Mutating a minibinder against a Lewinella sorting domain

The target, from a secretion system C-terminal sorting domain-containing protein of Lewinella sp. 4G2: MAILSLSLYYGNVQSPPCHDILAPVSNPTEELPFTVYPNPATSNLRVTLPENSLATNFRFDIYSAYGRLLQSGQLEVGGSIEVADLATGTYCLRLVDEATGETGVVMWVKR

The starting binder, 65 residues long: DSKPPPDPEFLEILRQMYPAWQKYLKQVMESGGDYDIEELEKEFEEFRQYYEEQMEEFAKAAAKS

The predicted pose of the binder on its target:
């Protein structure tokens, strides 16, 4: 999380100077890469993970195009998410790998 | 005009959605499929304006504290 405003919000202003960016990434934490299909979707949404992924279980969240949480649940690799009840429109799917806590988001369209 | 600042957790969701939108539009344009590109671009522009408003409201609240 970029927390410049959060530091000011809590009264803490200790952030590194710009000129000292040589070691900004000491943690190799990455976003969880994935894609979704079919896109557009009508009834079910599935995910495709990178070839070497070790992930098996996820929490999912579905948000509106403006970030309103609409649906949450669990997703196993190879499973699907039922989205038939959502209105036609653009949505965001967020996954959280339950083992690592890594997160990723993709946009998709419900038809 | 003081409103409560947006929740940082909510702002983090919007921050992640921004590059996801950009990636999605690129994929749609490259696919050449039956997408309404103009409508999707309009939706992204509306999202971008909404995102900037939320970040501005957060910054205003932070400056007042």
């Amino acid at each position: 999380m970029a927390i410049l405003s959060l530091s000011l919000y809590y009264g803490n202003v200790q952030s590194p100077p710009c000129h000292d960016i040589l070691a900004p990434v000491s943690n190799p934490t990455e976003e969880l890469p994935f894609t979704v299909y079919p896109n557009p979707a009508t009834s079910n949404l599935r995910v495709t993970l990178p070839e070497n992924s070790l992930a098996t279980n996820f929490r999912f969240d579905i948000y509106s195009a403006y970030g309103r949480l609409l649906q949450s649940g669990q997703l196993e690799v190879g499973g699907s998410i039922e989205v038939a009840d959502l209105a036609t429109g653009t949505y965001c799917l967020r996954l959280v790998d339950e083992a690592t806590g890594e997160t990723g988001v993709v946009m998709w369209v419900k038809r | 005009d003081s409103k409560p600042p947006p929740d940082p957790e909510f702002l983090e969701i919007l921050r992640q959605m921004y590059p996801a939108w950009q990636k999605y539009l690129k994929q749609v344009m490259e696919s050449g499929g039956d997408y309404d590109i103009e409508e999707l671009e309009k939706e992204f522009e509306e999202f971008r304006q909404y995102y900037e408003e939320q970040m501005e409201e957060f910054a205003k609240a932070a400056a007042k504290s």

The site is mostly a patch of strands, including target residues Y63, T90, C92, V105, M107 and V109, bordered by loops carrying P40 and A65 through G67. The binder lays its first helix across it with F10, I13, Q16, M17, A20, W21 and Y24. Its loop residue Y35 reaches target N39 and P40, while its second helix contributes E43, E46 and Y50.

Every structure and outcome here is computed, so treat the effects on binding as plausible guesses, not measurements. Each design mutates the parent, meaning the best binder so far, and is compared with it.

1. F10→K/L14→F. Predicted affinity stays about the same. Binder position 10, in the first helix, gives up its contact with target G67, but the new F14 settles against that glycine as the pose shifts. One ring may be standing in for the other over a patch of exposed backbone. The parent is unchanged.

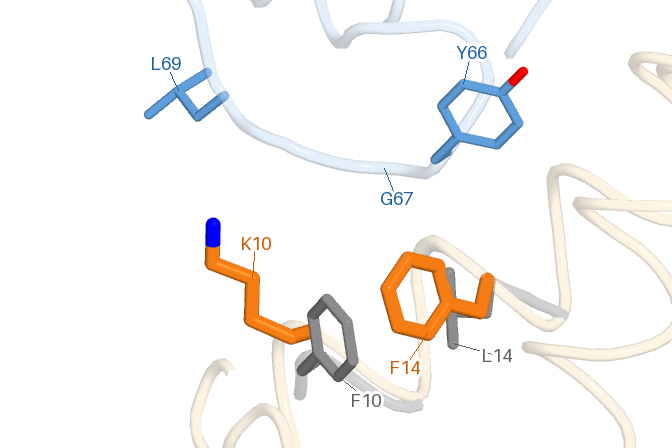
L14→F and F10→K near target Y66, G67 and L69, with the old binder overlaid on the new pose; old side chains are gray, new ones orange and target residues blue. The close-ups each come from a single predicted structure, whose polar contacts are dashed; the text follows the consensus of the predictions, so the two can differ.

2. W21→I/Y50→W. Against the target, this form is predicted to perform far worse than the parent. Binder W21 had covered target T90 and M107, and Y50, in the second helix, had leaned on target Y66. The variant has no reliable pose. Isoleucine probably cannot fill the space of a tryptophan, though the larger ring at 50 could also be responsible.

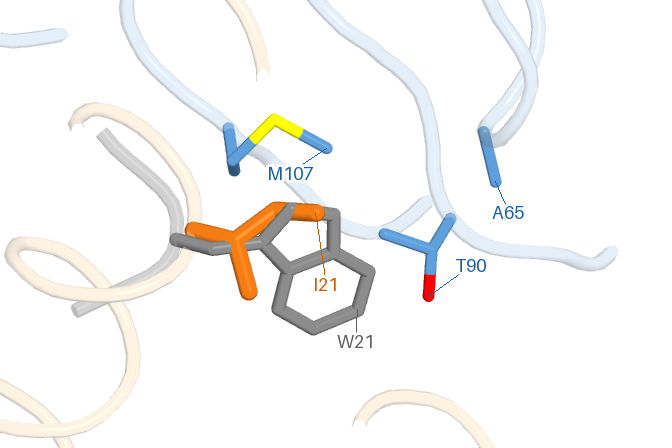
W21→I overlaid on the parent's pose, with target A65, T90 and M107.

3. S2→R/P4→L/Y35→F. The model points to improved binding. Binder positions 2 and 4 make no lasting target contact before or after. In the loop, F35 gives up tyrosine's hydrogen bond to the target N39 backbone, keeps P40 and adds V109. A plain ring plausibly suits those nonpolar neighbors, although its effect is not isolated. This becomes the parent.

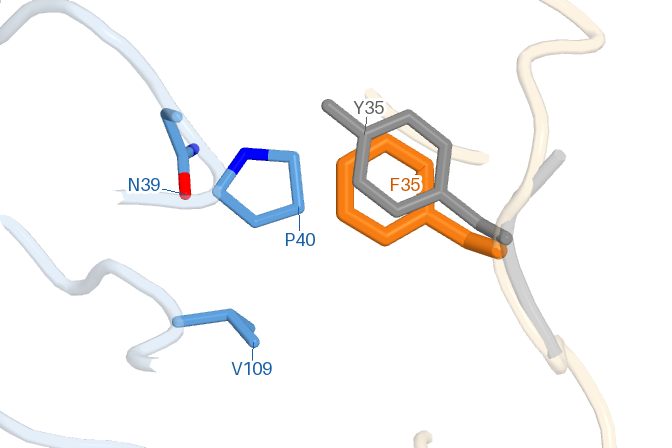
Y35→F beside target N39, P40 and V109.

4. E9→V/F10→W/F47→I. Predicted affinity drops sharply. In the parent, binder E9 forms a salt bridge with target R94, F10 rests on G67, and F47 grazes A65 and Y66. The variant cannot be placed with confidence. Losing the charge pair, crowding position 10 or disturbing the second helix could each contribute.

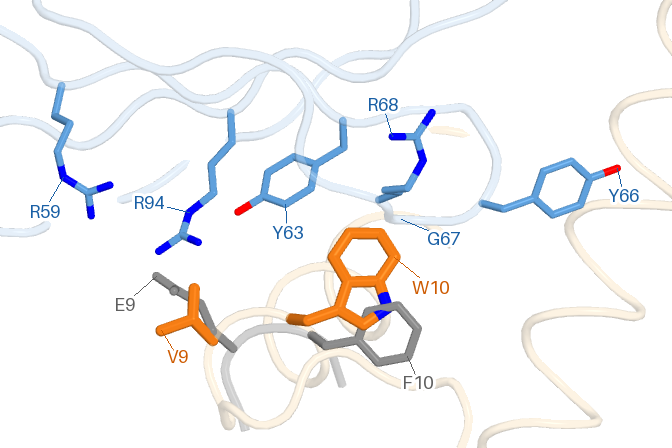
F10→W and E9→V overlaid on the parent's pose, with target residues including Y63, G67 and R94.

5. Y50→F. This form is expected to perform on a par with the parent. The binder's ring still lies against target Y66, suggesting that the hydroxyl is dispensable here. Elsewhere, binder M17 gains contact with target G67, while binder D34 loses a backbone hydrogen bond to R111. The mutation is not kept.

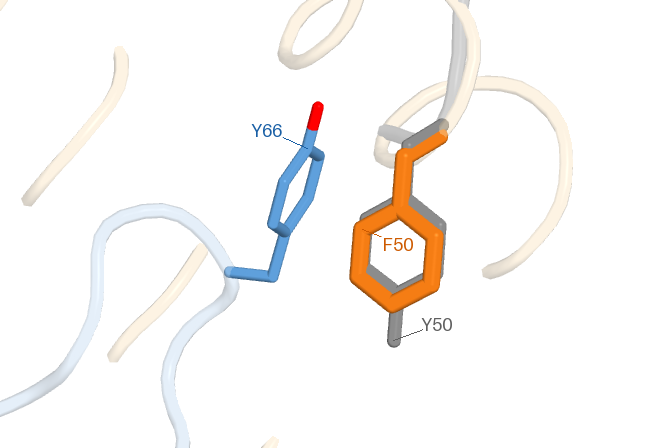
Y50→F beside target Y66, with the old binder overlaid on the new pose.

6. Y24→L. Modelled binding improves greatly. The binder's tyrosine had spread over target M107, W108 and V109, whereas leucine touches only M107. One helical turn away, binder A20 now reaches target V106, while binder E46 loses its hydrogen bond to Y66. The smaller hydrophobic side chain may let the first helix seat more comfortably on the strands, even though it touches less itself. This is the new parent.

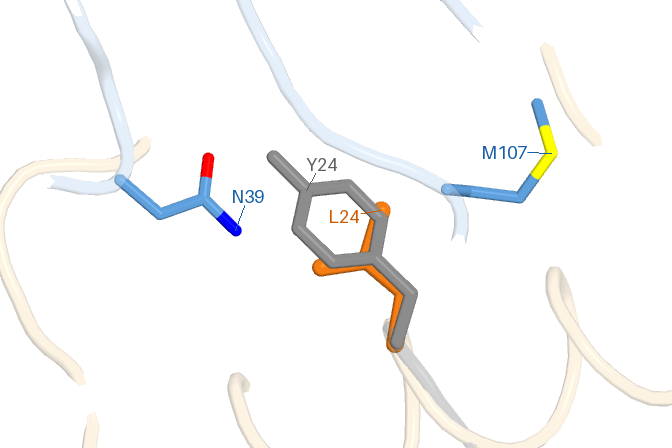
Y24→L near target N39 and M107, with the old binder overlaid on the new pose.

7. I13→Y/K23→F/E46→D. Predicted affinity falls steeply. Binder I13 had sat against target Y63, K23 had paired with target E30, and E46 had only brushed Y66. No convincing pose remains. Tyrosine may be too bulky at 13, and phenylalanine cannot form a salt bridge, but the effects cannot be separated.

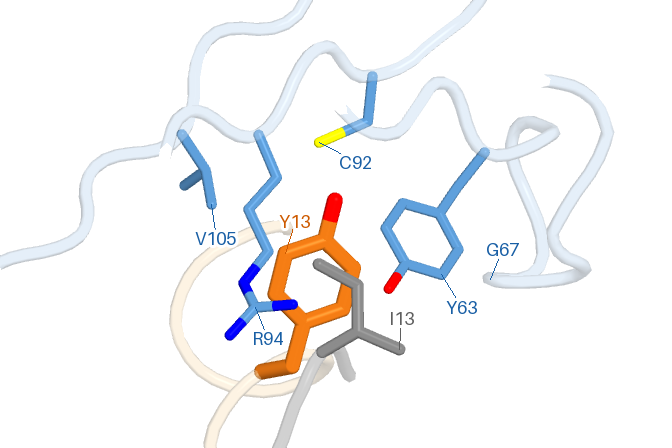
I13→Y among target Y63, G67, C92, R94 and V105.

8. A20→D/W21→V. The prediction puts this form far below the parent. Binder A20 had nestled against target V105, V106 and M107, with W21 next door on T90 and M107. The variant's placement is uncertain. Aspartate would bring a charge into a greasy patch, while valine would leave much of the tryptophan's space empty.

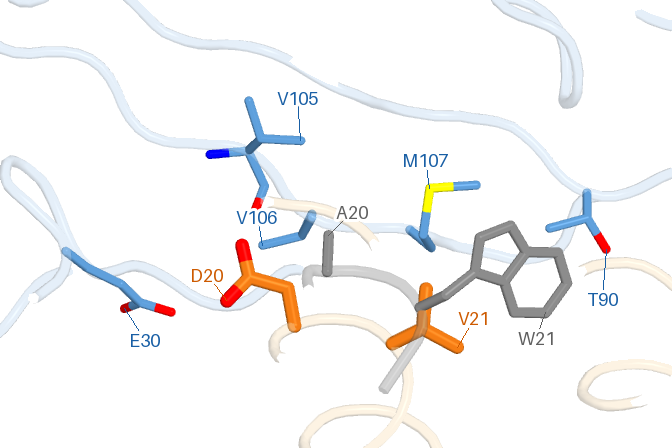
A20→D and W21→V overlaid on the parent's pose, with target T90, V105, V106 and M107.

9. A20→G/F47→Y/E52→K. The model indicates impaired binding. The pose shifts, and binder G20 only skims target M107, where alanine had also met V105 and V106. Binder Y47 remains marginal, near target A65, and position 52 stays out of contact. The missing methyl group and glycine's poor helix-forming tendency are likely contributors. The parent stands.

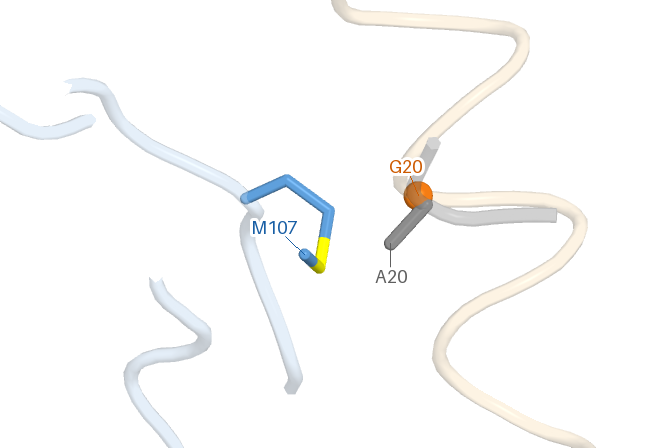
A20→G beside target M107, with the old binder overlaid on the new pose.

10. L14→F/Y18→N/F35→A. Predicted affinity goes down a long way. Binder F35 had covered target N39, P40 and V109, and alanine holds none of them. Neither F14 nor N18 makes a steady contact. As the pose shifts, binder I13 gains contacts, but M17 leaves target A65 and A20 leaves M107. The loop's ring looks like an anchor, though losing Y18 might also affect the binder's fold.

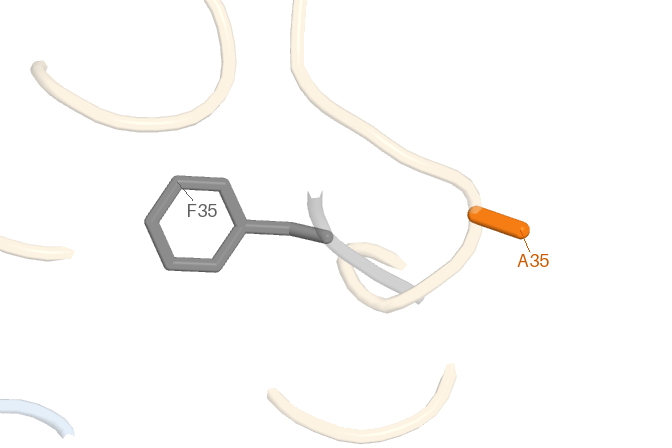
F35→A with the old binder overlaid on the new pose and no target residue close enough to draw.

11. R15→Q/A20→R. This form is expected to fare far worse than the parent. Binder R15 had no stable target contact, whereas A20 sat snugly on target V105, V106 and M107. The model finds no dependable pose. A long, charged arginine in alanine's small space is the likelier cause.

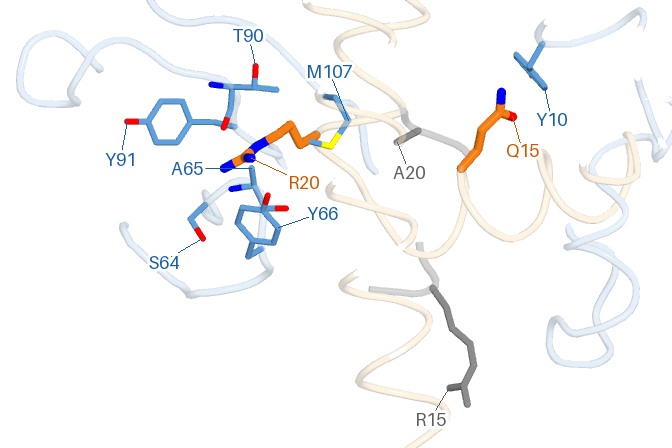
A20→R and R15→Q overlaid on the parent's pose, with target residues including Y10, T90 and M107.

12. A20→I/Q22→M. Computed binding is severely impaired. Binder Q22 had touched target Y10, and the variant has no trustworthy pose from which to read new contacts. Isoleucine matches the nonpolar character of target V105, V106 and M107, so if position 20 is responsible, size and branching probably matter as well as polarity.

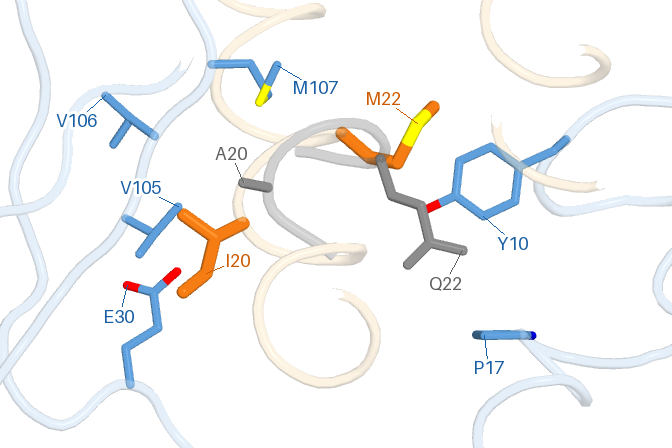
A20→I and Q22→M overlaid on the parent's pose, with target residues including Y10, V105 and M107.

13. Q16→V/W21→V. Predicted affinity plunges. Binder Q16 had rested on target V105, and W21 on T90 and M107. Again the model cannot settle on a pose. Every replacement of W21 so far has accompanied this result, which suggests the large ring matters, although it has never been changed alone.

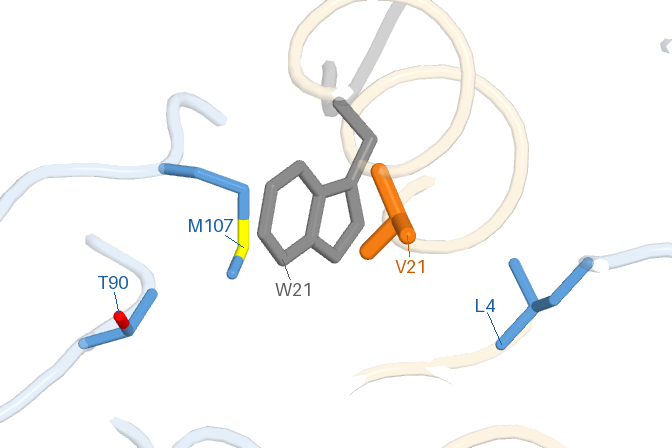
W21→V near target L4, T90 and M107.

14. L14→K/D34→Y. Against the target, this form is predicted to do much worse than the parent. Binder L14 had only grazed target Y66 and G67; lysine now hydrogen bonds to the Y66 backbone. However, the pose shifts and binder F10 loses G67. In the loop, D34 had brushed target P40 and R111, and tyrosine brushes only R111. These changes do not readily explain so large a drop.

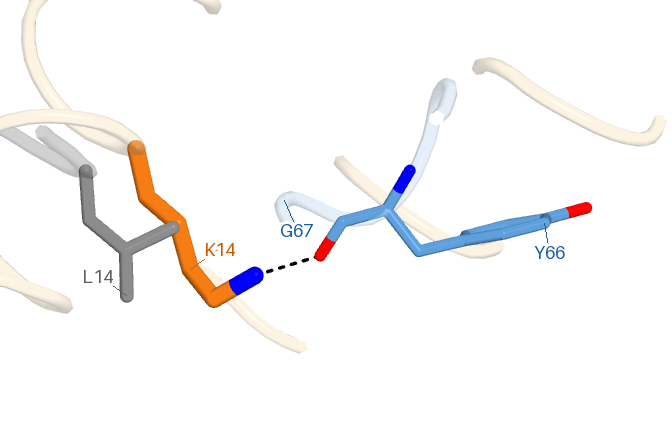
L14→K beside target Y66 and G67.

15. F10→L/K23→R. The model indicates better binding. Binder L10 keeps the contact with target G67. R23 preserves the salt bridge to target E30 and adds a hydrogen bond to the V105 backbone, while the shifted pose lets binder Q16 hydrogen bond to T103. Arginine's broad, charged tip can serve two partners at once, which may explain the gain, though leucine could share the credit. Both mutations enter the parent.

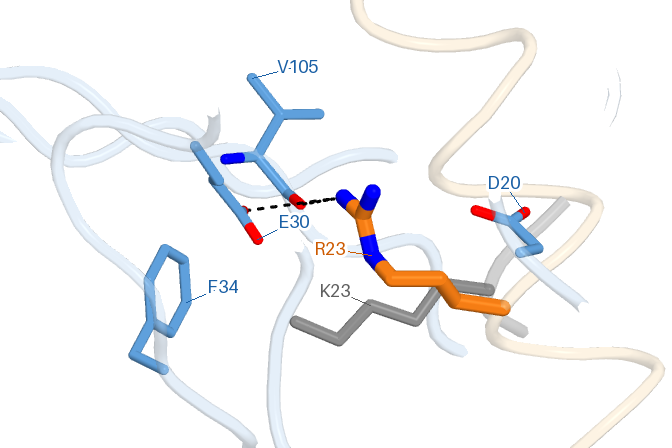
K23→R with target D20, E30, F34 and V105.

16. Q27→H/E39→R. Predicted affinity is essentially unchanged. Neither binder position engages the target steadily, before or after. The pose shifts, bringing binder L40 against target V109 and breaking the backbone hydrogen bond between binder D34 and target R111, perhaps an even trade. The parent stays.

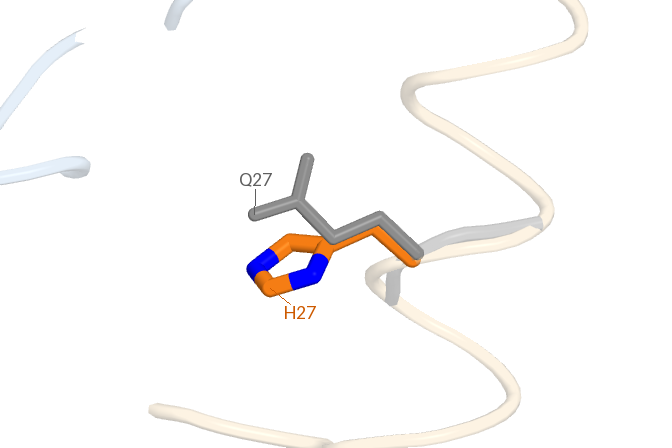
Q27→H with the old binder overlaid on the new pose and no target residue close enough to draw.

17. Q22→E. This form is expected to perform about as well as the parent. In this parent, binder Q22 has no lasting target contact, and glutamate makes none either, although the pose moves. The added charge presumably faces solvent. The mutation is not carried forward.

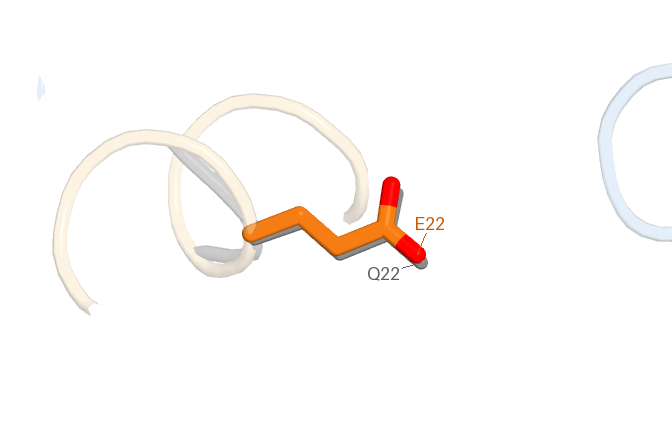
Q22→E with the old binder overlaid on the new pose and no target residue close enough to draw.

The best binder overall is design 15, carrying S2→R/P4→L/F10→L/K23→R/Y24→L/Y35→F. It is predicted to bind far better than the start, with a confidently modelled interface.

Its sequence: DRKLPPDPELLEILRQMYPAWQRLLKQVMESGGDFDIEELEKEFEEFRQYYEEQMEEFAKAAAKS

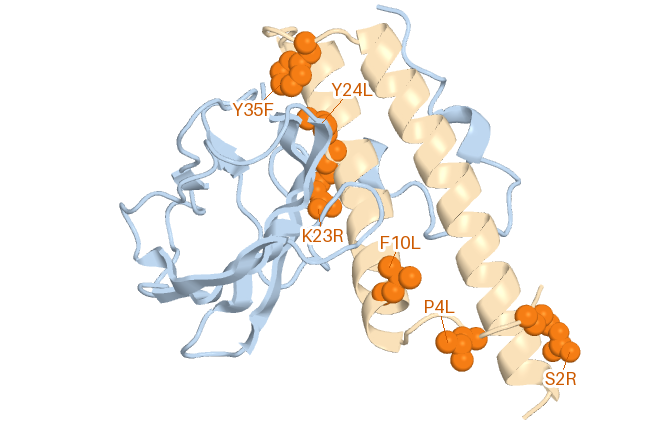
The final complex, with the target pale blue, the binder pale orange and side chains that differ from the start as orange spheres.

So what does this target want? The predictions favor a closely fitted, nonpolar helix face centered on target M107. On the binder, that means M17 reaching target A65, C92 and M107, a small alanine at 20, a broad tryptophan at 21 and a compact leucine at 24. That leucine is the only improvement traced to a single mutation. Further along the helix, binder L10 and I13 cover target G67 and Y63.

Around this core, the predictions favor an aromatic ring at binder 35 over target P40 and V109, and another at 50 against Y66, where tyrosine and phenylalanine both serve. Polar side chains belong at the rim: binder R23 with target E30 and the V105 backbone, Q16 with T103, and E43 with T90.

The changes to avoid, judging from designs with several mutations at once, are adding bulk or charge at binder 20, stripping it to glycine, shrinking W21, and removing the ring at 35. In these predictions, a new contact or hydrogen bond seems to count for less than how well the first helix sits on the target.